# Nanobody design against the probable Fe(2+)-trafficking protein

The binder covers a surface of the probable Fe(2+)-trafficking protein where an extended loop runs beside a helical region, presenting a mix of hydrophobic, polar and charged side chains. All structures and binding effects described here are computed, and none has been measured.

Target sequence: MQRIIFCEYEQRDTEGLDFVPYPGELGQKIFACIGKVGWAAWLVHQTMLINENRLSPRNPSHRAFLEEELNKFLFERRVAKPEGYIEPDA

Starting nanobody (VHH) sequence: EVQLVESGGGLVQPGRSLTLSCAASGFISNVNGMGWYRQAPGKQRELVAAIALFGINYADSVKGRFTISRDNAKNSIYLQMNSLRPEDTALYYCARQRPRGGTVDSVWGQGTQVTVSS

Folding the sequences together gives this model.
């Protein structure tokens, strides 16, 4: 049975994730508060950020940048995107 | 389409070690999470270990005993299981998150059995 949570990104009840997708307390917050649609939107955005800024996961400063962007994207703004639209840059 | 194939399970005595492998067909982005899950008979599936861009997450019951790793050149993730206990007996699944149609699917393998018994 699917788990229903209130998604802070979409501001509606929706299906939650199947596992904790991020380490630490932030991962628990994402698991509790972000649904599959919101997380998928972040994953697309993250890929864009990595490609556009040539980020490396081995670089601690790049990881810190991505974590800051994750918080901004999921929790500090509420966005309803048109279906099928992907924003190229933030 | 991505397919995941687990291997490396078996019957071992308590205290011994096993290494599980999960091979993926198709593209695996290093930004997507992958992980190992297990399900014992009559219990719900539980997270064992997950690996993603930002780091690794372990279940409390396996911390210090299990290690997840990834080899992107081989499209594979691994689970090194040390100091195995009878409570680790389960069907172990490899899984990954896949963005699809504006949402996230989980793609699962068929599982590999690990049995820890004297």
């Amino acid at each position: 049975m699917q788990r229903i949570i209130f998604c802070e990104y979409e501001q509606r009840d929706t299906e939650g994730l199947d596992f904790v997708p991020y380490p630490g307390e932030l991962g628990q917050k994402i698991f509790a508060c972000i649904g599959k649609v919101g997380w998928a939107a972040w994953l697309v955005h993250q890929t864009m950020l990595i490609n556009e800024n040539r980020l490396s996961p081995r670089n601690p400063s790049h990881r810190a940048f991505l974590e800051e962007e994750l918080n901004k994207f999921l929790f500090e703004r509420r966005v309803a995107k048109p279906e099928g639209y992907i924003e190229p840059d933030a | 389409e991505v397919q995941l194939v687990e291997s490396g399970g078996g019957l071992v005595q308590p205290g011994r070690s096993l290494t599980l492998s999960c091979a993926a067909s198709g593209f695996i982005s290093n930004v997507n999470g992958m992980g190992w899950y297990r399900q014992a008979p009559g219990k719900q599936r539980e997270l064992v270990a997950a690996i993603a861009l930002f780091g690794i997450n372990y279940a409390d019951s396996v911390k210090g005993r299990f290690t997840i790793s990834r080899d992107n050149a081989k499209n594979s993730i691994y689970l090194q299981m040390n100091s195995l206990r009878p409570e680790d007996t389960a069907l172990y699944y490899c899984a990954r998150q896949r963005p699809r149609g504006g949402t996230v699917d989980s793609v699962w393998g068929q599982g590999t059995q690990v049995t820890v018994s004297s």

Residues are numbered sequentially along each chain, without an antibody numbering scheme. Each trial makes substitutions in the running best binder. At first this is the starting design, which has no reliably predicted position on the target.

## Trial 1: Val104 to Pro

With Val104 to Pro in CDR3, predicted binding comes out weaker than for the running best. Proline restricts the backbone and removes an amide hydrogen, but neither design docks reliably enough to show whether that matters.

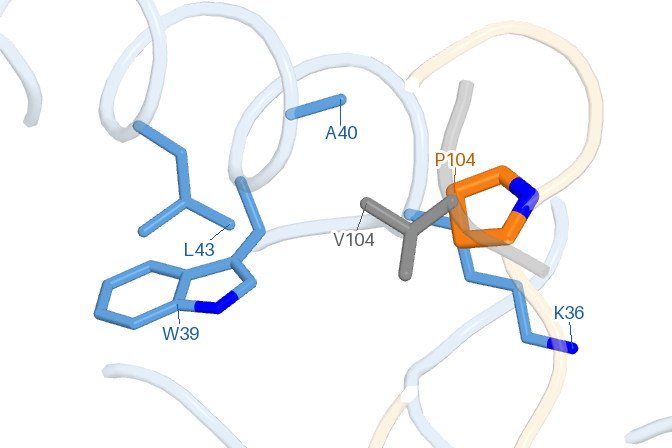
Val104 to Pro, with the old side chain in gray, the new one in orange, and target Lys36, Trp39, Ala40 and Leu43 in blue. In every panel, a dashed line is a polar contact in that particular model; the description keeps to bonds found in a majority of the models.

## Trial 2: Asn57 to Trp and Gln97 to Val

Asn57 to Trp in CDR2 and Gln97 to Val in CDR3 leave the nanobody a weaker predicted binder. Both trade a polar amide for a hydrophobic group. The pose stays uncertain, and their effects cannot be separated.

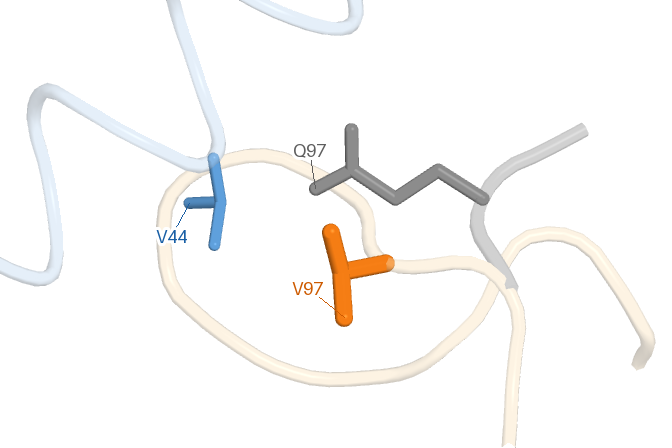
Gln97 to Val with target Val44, the old binder overlaid on the new pose.

## Trial 3: Phe54 to Glu and Gln97 to Ile

Under the variant with Phe54 to Glu in CDR2 and Gln97 to Ile in CDR3, interaction with the target is predicted to be disfavoured. An aromatic ring becomes an acid and an amide becomes a hydrocarbon, with no dependable contacts to explain the loss.

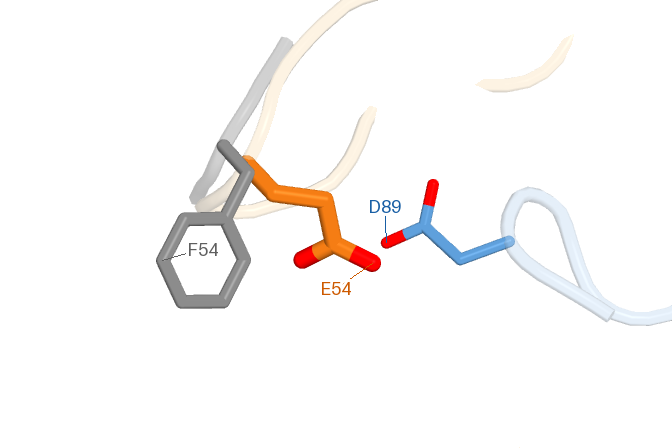
Phe54 to Glu with target Asp89, the old binder overlaid on the new pose.

## Trial 4: Phe54 to Trp

Phe54 to Trp in CDR2: likely a poorer binder than the running best, by the prediction. The larger ring keeps the position aromatic, but the binder still finds no clear placement.

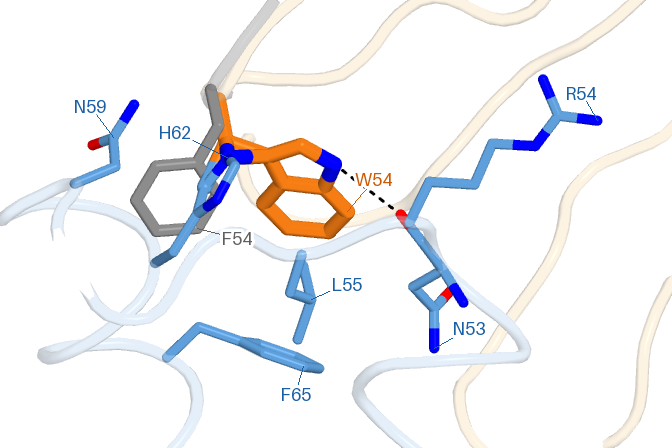
Phe54 to Trp with target Asn53, Arg54, Leu55, Asn59, His62 and Phe65, the old binder overlaid on the new pose.

## Trial 5: Thr103 to Val

Per the model, binding after Thr103 to Val moves neither up nor down relative to the running best. This CDR3 substitution swaps a hydroxyl for a methyl at nearly constant size. The pose remains unresolved, and Thr103 stays.

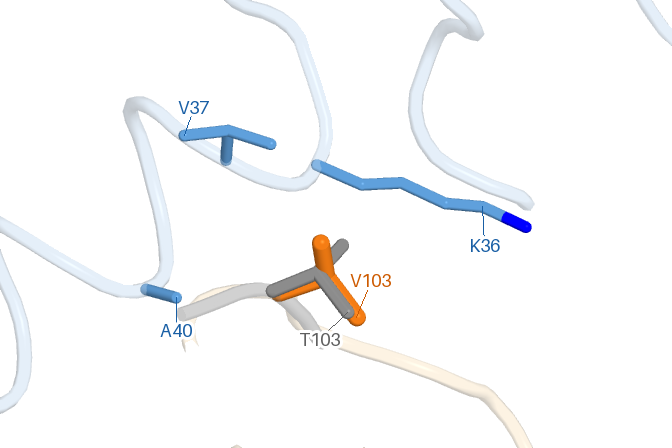
Thr103 to Val with target Lys36, Val37 and Ala40.

## Trial 6: Val104 to Glu

With Val104 to Glu, modelled binding comes out weaker than for the running best. A charge may be unwelcome at this hydrophobic CDR3 position, though there is no trustworthy pose to confirm it.

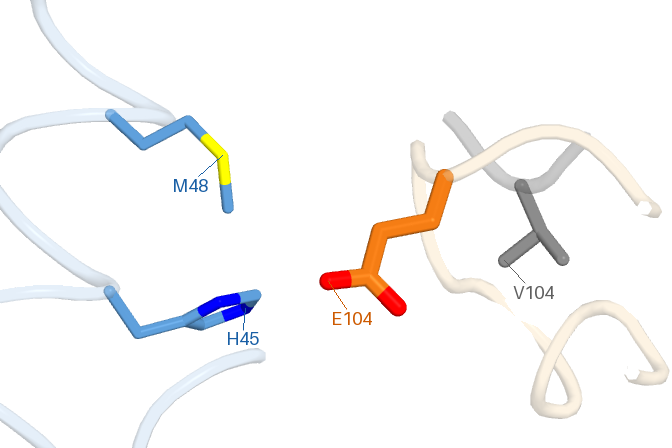
Val104 to Glu with target His45 and Met48, the old binder overlaid on the new pose.

## Trial 7: Gly33 to Ala

Gly33 to Ala in CDR1 leaves the nanobody a stronger predicted binder. A credible pose appears, with the alanine just grazing target Phe19. So light a contact suggests that part of the gain comes from stiffening the backbone, since alanine allows fewer conformations than glycine. This variant becomes the running best.

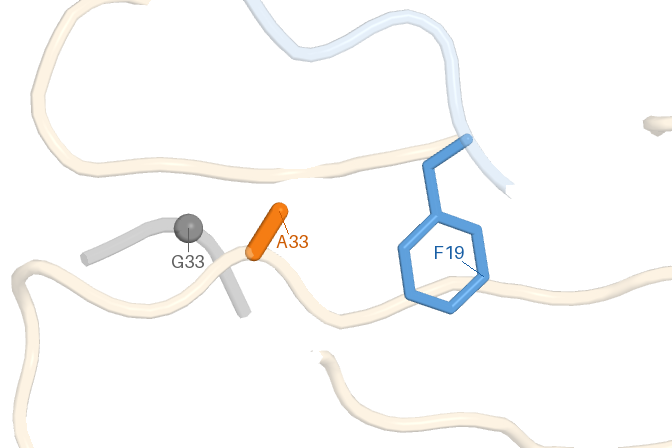
Gly33 to Ala with target Phe19.

## Trial 8: Met34 to Thr

Under the Met34 to Thr variant, interaction with the target is expected to be essentially unaffected. Either CDR1 residue only skims target Phe19, which suggests little direct role for this side chain. Met34 stays.

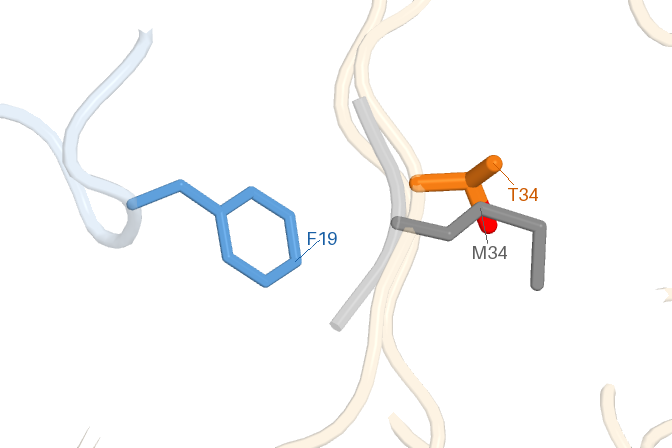
Met34 to Thr with target Phe19.

## Trial 9: Arg96 to Lys and Ser106 to Arg

Arg96 to Lys and Ser106 to Arg in CDR3: a far poorer predicted binder than the running best. Beforehand, binder Arg96 only brushes target Phe19, while binder Ser106 rests against target Asp18 and hydrogen bonds to it. Afterwards the pose is unreliable. Arginine complements the aspartate's charge but may be too long to replace the serine there, although either substitution could be responsible.

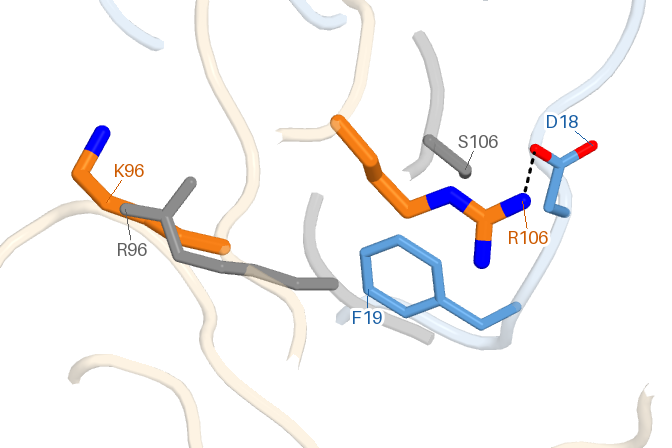
Ser106 to Arg and Arg96 to Lys with target Asp18 and Phe19.

## Trial 10: Gly35 to Phe

Per the model, binding after Gly35 to Phe in CDR1 stays about level with the running best. Where glycine hardly reaches target Phe19, the new ring lies against both Phe19 and Pro21, and the pose shifts.

The hydrogen bond from binder Tyr37 moves from the backbone of target Asp18 to that of Val20. Binder Phe54 trades target Tyr22 for Ile50 and Leu55, and binder Leu53 loses target Pro57. The gains and losses appear to cancel, and the substitution is not kept.

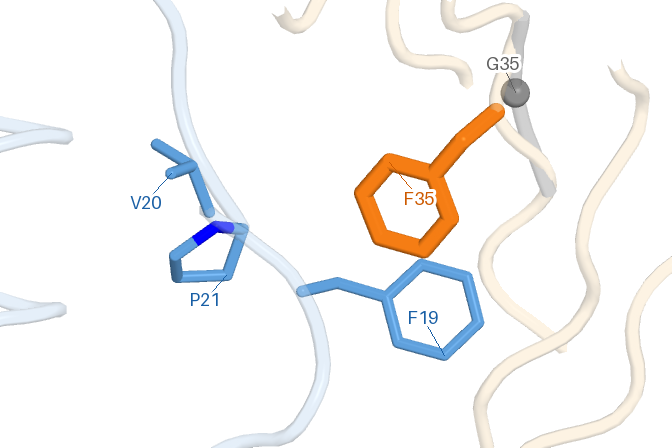
Gly35 to Phe with target Phe19, Val20 and Pro21, the old binder overlaid on the new pose.

## Trial 11: Gln97 to Ala and Gly102 to Ala

With Gln97 to Ala and Gly102 to Ala in CDR3, computed binding comes out far weaker than for the running best. In that design, binder Gln97 leans on target Phe19, and binder Gly102 lightly meets target Val37 and Ala40. The variant has no dependable pose. Losing the glutamine's packing is a plausible cause, but so is restricting the loop at the glycine.

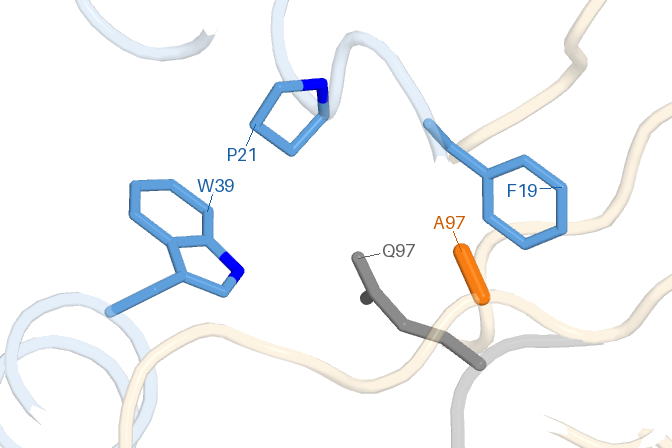
Gln97 to Ala with target Phe19, Pro21 and Trp39, the variant overlaid on the earlier design's pose.

## Trial 12: Leu53 to Phe

Leu53 to Phe in CDR2 leaves the nanobody about as good a binder in the model. Leucine sits against target Pro57, and phenylalanine also reaches target Ile50, Leu55, Ser56 and Leu66. Binder Asn57 exchanges target Val20 for Pro23, and binder Pro99 picks up target Leu43. The contacts do not explain why this wider footprint brings no gain. Leu53 stays.

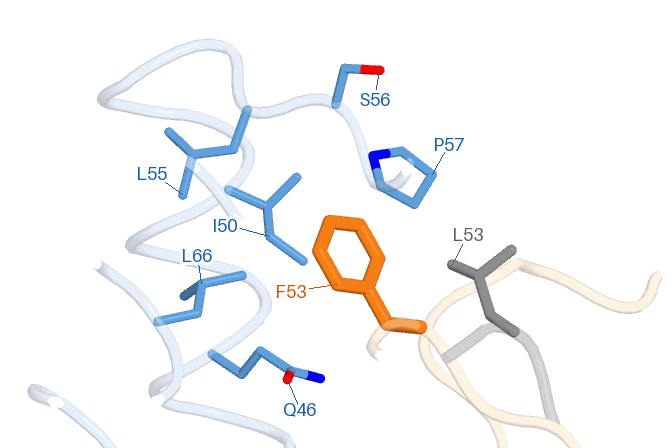
Leu53 to Phe with target Gln46, Ile50, Leu55, Ser56, Pro57 and Leu66.

## Trial 13: Gly35 to Ala and Arg96 to Gly

Under the variant with Gly35 to Ala in CDR1 and Arg96 to Gly in CDR3, interaction with the target is predicted to be favoured. Binder position 35 goes from a marginal touch to close packing against target Phe19, while position 96 stays at the edge of that residue. Binder Gln97 gains a hydrogen bond to the target Phe19 backbone, and binder Pro99 and Val104 meet target Leu43 and Leu17, respectively.

The methyl may fill a small gap, and removing the arginine may let CDR3 resettle, but this trial cannot divide the credit. Both substitutions enter the running best.

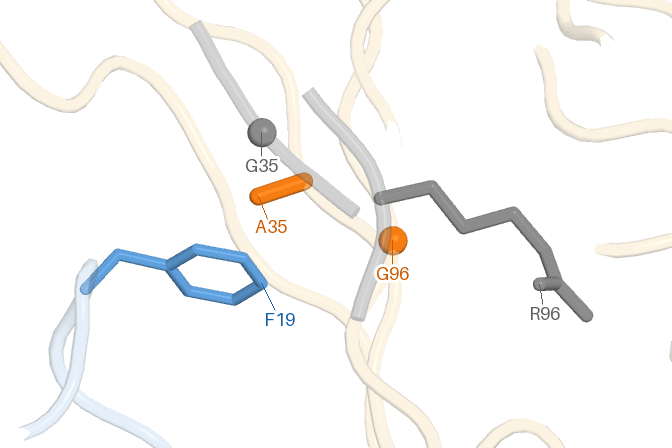
Gly35 to Ala and Arg96 to Gly with target Phe19.

## Trial 14: Pro99 to Leu

Pro99 to Leu in CDR3: a far better predicted binder than the running best. The residue's contact moves along the target helix from Leu43 to Ala40. Binder Ala50 and Ala52 close onto target Pro21, binder Phe54 exchanges target Gln46 for Ile50, and binder Val104 loses target Leu17.

Leucine offers the helix a hydrophobic side chain without proline's backbone constraint, which may let the whole binding face seat better. It is carried forward.

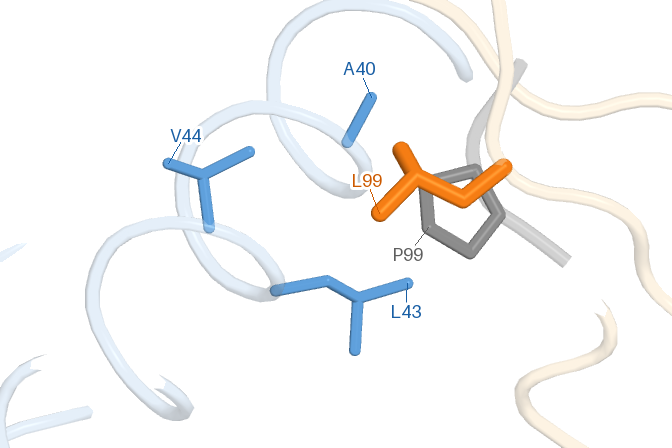
Pro99 to Leu with target Ala40, Leu43 and Val44.

## Trial 15: Ile51 to Val

Per the model, binding after Ile51 to Val in CDR2 moves downward relative to the running best. Isoleucine grazes target Pro21, whereas valine makes no consistent contact, and binder Ala33 and Ala50 both lose their packing against target Phe19. The longer side chain probably supports the neighbouring binding surface.

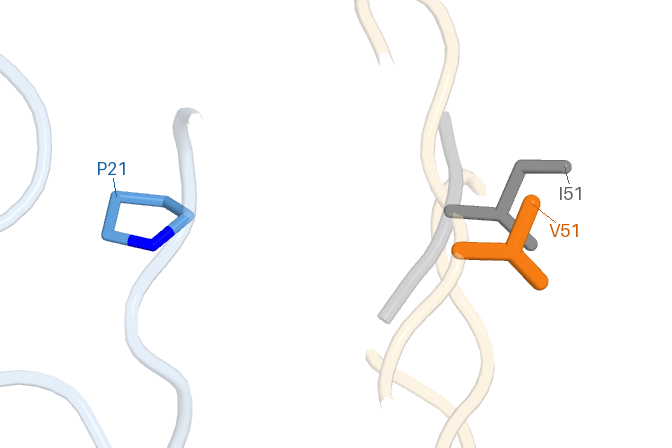
Ile51 to Val with target Pro21.

## Trial 16: Ala33 to Gly and Ala35 to Gly

With Ala33 to Gly and Ala35 to Gly in CDR1, predicted binding comes out far weaker than for the running best. Both alanines press against target Phe19, and the first also meets target Pro21, while neither glycine holds a contact. Binder Ala50 loses the same target residues, and binder Tyr37 loses its hydrogen bond to the target Asp18 backbone. Together, the methyl groups seem to hold the target loop in place.

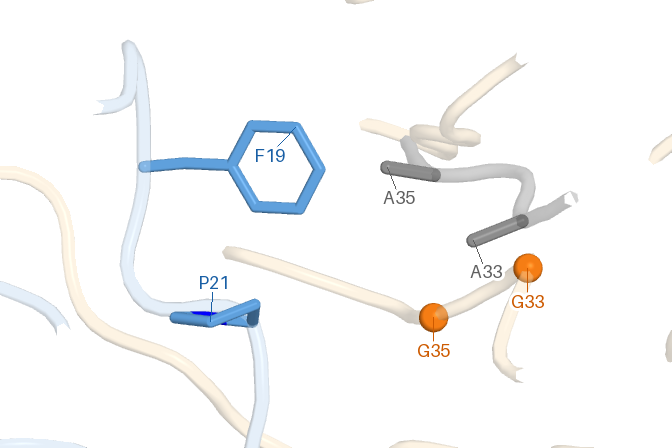
Ala33 to Gly and Ala35 to Gly with target Phe19 and Pro21.

## Trial 17: Val104 to Tyr

Val104 to Tyr in CDR3 leaves the nanobody a much weaker predicted binder. Valine nestles against target Lys36, Trp39 and Ala40, and tyrosine keeps the first two but trades Ala40 for Leu17. Binder Ala50 and Ala52 come away from target Pro21, and binder Phe54 swaps target Ser56 for Gln46. The bulky ring may tilt the binder, disturbing CDR2 from across the interface.

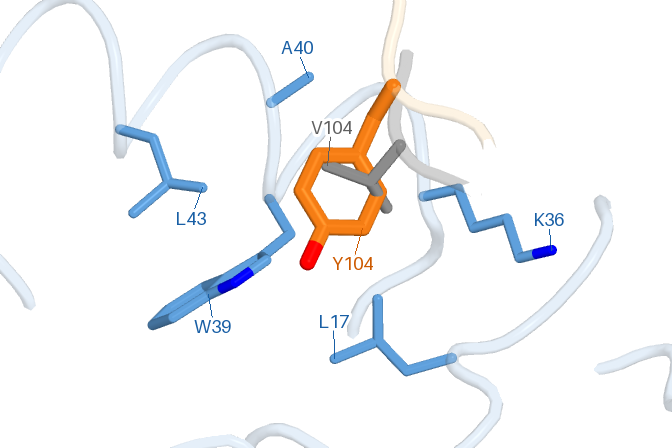
Val104 to Tyr with target Leu17, Lys36, Trp39, Ala40 and Leu43.

## Trial 18: Ala35 to Ser

Under the Ala35 to Ser variant, interaction with the target is expected to be disfavoured. Packing between this CDR1 position and target Phe19 fades to a light touch. Binder Gln97 loses its hydrogen bond to that residue's backbone, and binder Ala50 and Ala52 lose their packing with target Pro21. A hydroxyl probably suits this nonpolar spot less well than a plain methyl.

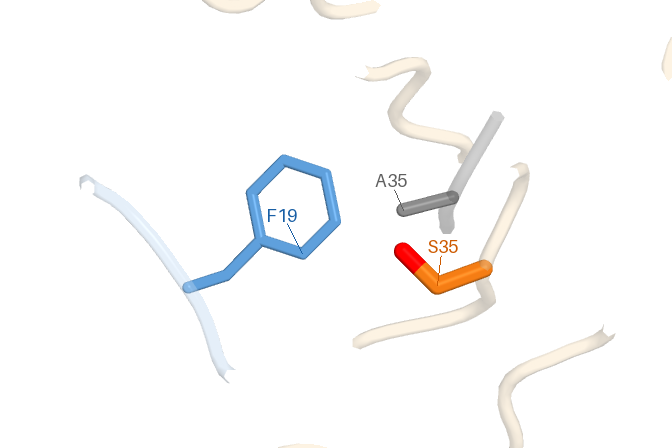
Ala35 to Ser with target Phe19.

## The final design

The best design comes from trial 14 and carries Gly33 to Ala, Gly35 to Ala, Arg96 to Gly and Pro99 to Leu. It is predicted to bind far better than the starting design, with moderate confidence in the interface.

Final sequence: EVQLVESGGGLVQPGRSLTLSCAASGFISNVNAMAWYRQAPGKQRELVAAIALFGINYADSVKGRFTISRDNAKNSIYLQMNSLRPEDTALYYCAGQRLRGGTVDSVWGQGTQVTVSS

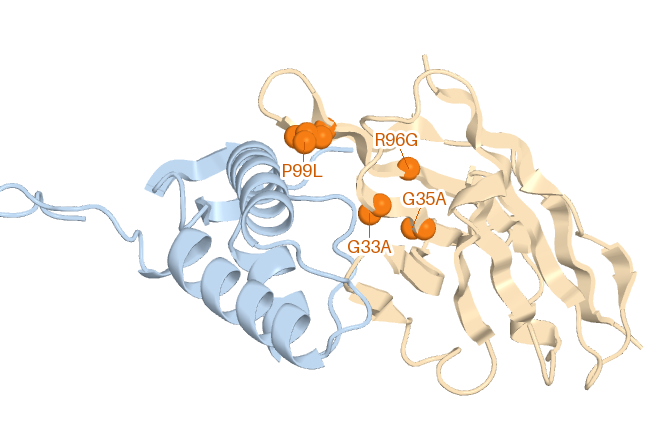
The whole final complex, with the target in pale blue, the binder in pale orange, and side chains that differ from the start as orange spheres.

## What this target wants from a binder

The predictions favour a snug, nonpolar seat for target Phe19 and Pro21, formed by binder Ala33, Ala35, Ala50 and Ala52 with framework Tyr37 and Leu47, and apparently supported by Ile51. Hydrogen bonds secure the same target loop: binder Tyr37, Gln97 and the Ile56 backbone pair with the backbone of target Asp18, Phe19 and Pro21, respectively. Binder Ser106 also bonds to target Asp18, and binder Gln97 to target Trp39.

Against the target helix around Ala40, the predictions favour medium-sized aliphatic side chains, as in binder Leu99 and Val104. The binder's aromatic Phe54 covers the patch around target Ile50, Pro57 and Leu66.

In the binder, they argue against glycine at 33 and 35 together, serine at 35, valine at 51 and tyrosine at 104. The case against proline or glutamate at 104, or against replacing Phe54, Gln97 or Ser106, is less direct, resting on uncertain poses or paired substitutions. Phenylalanine at 35 or 53 touches more of the target without a predicted benefit, so a substitution is best judged by how the whole interface sits afterwards.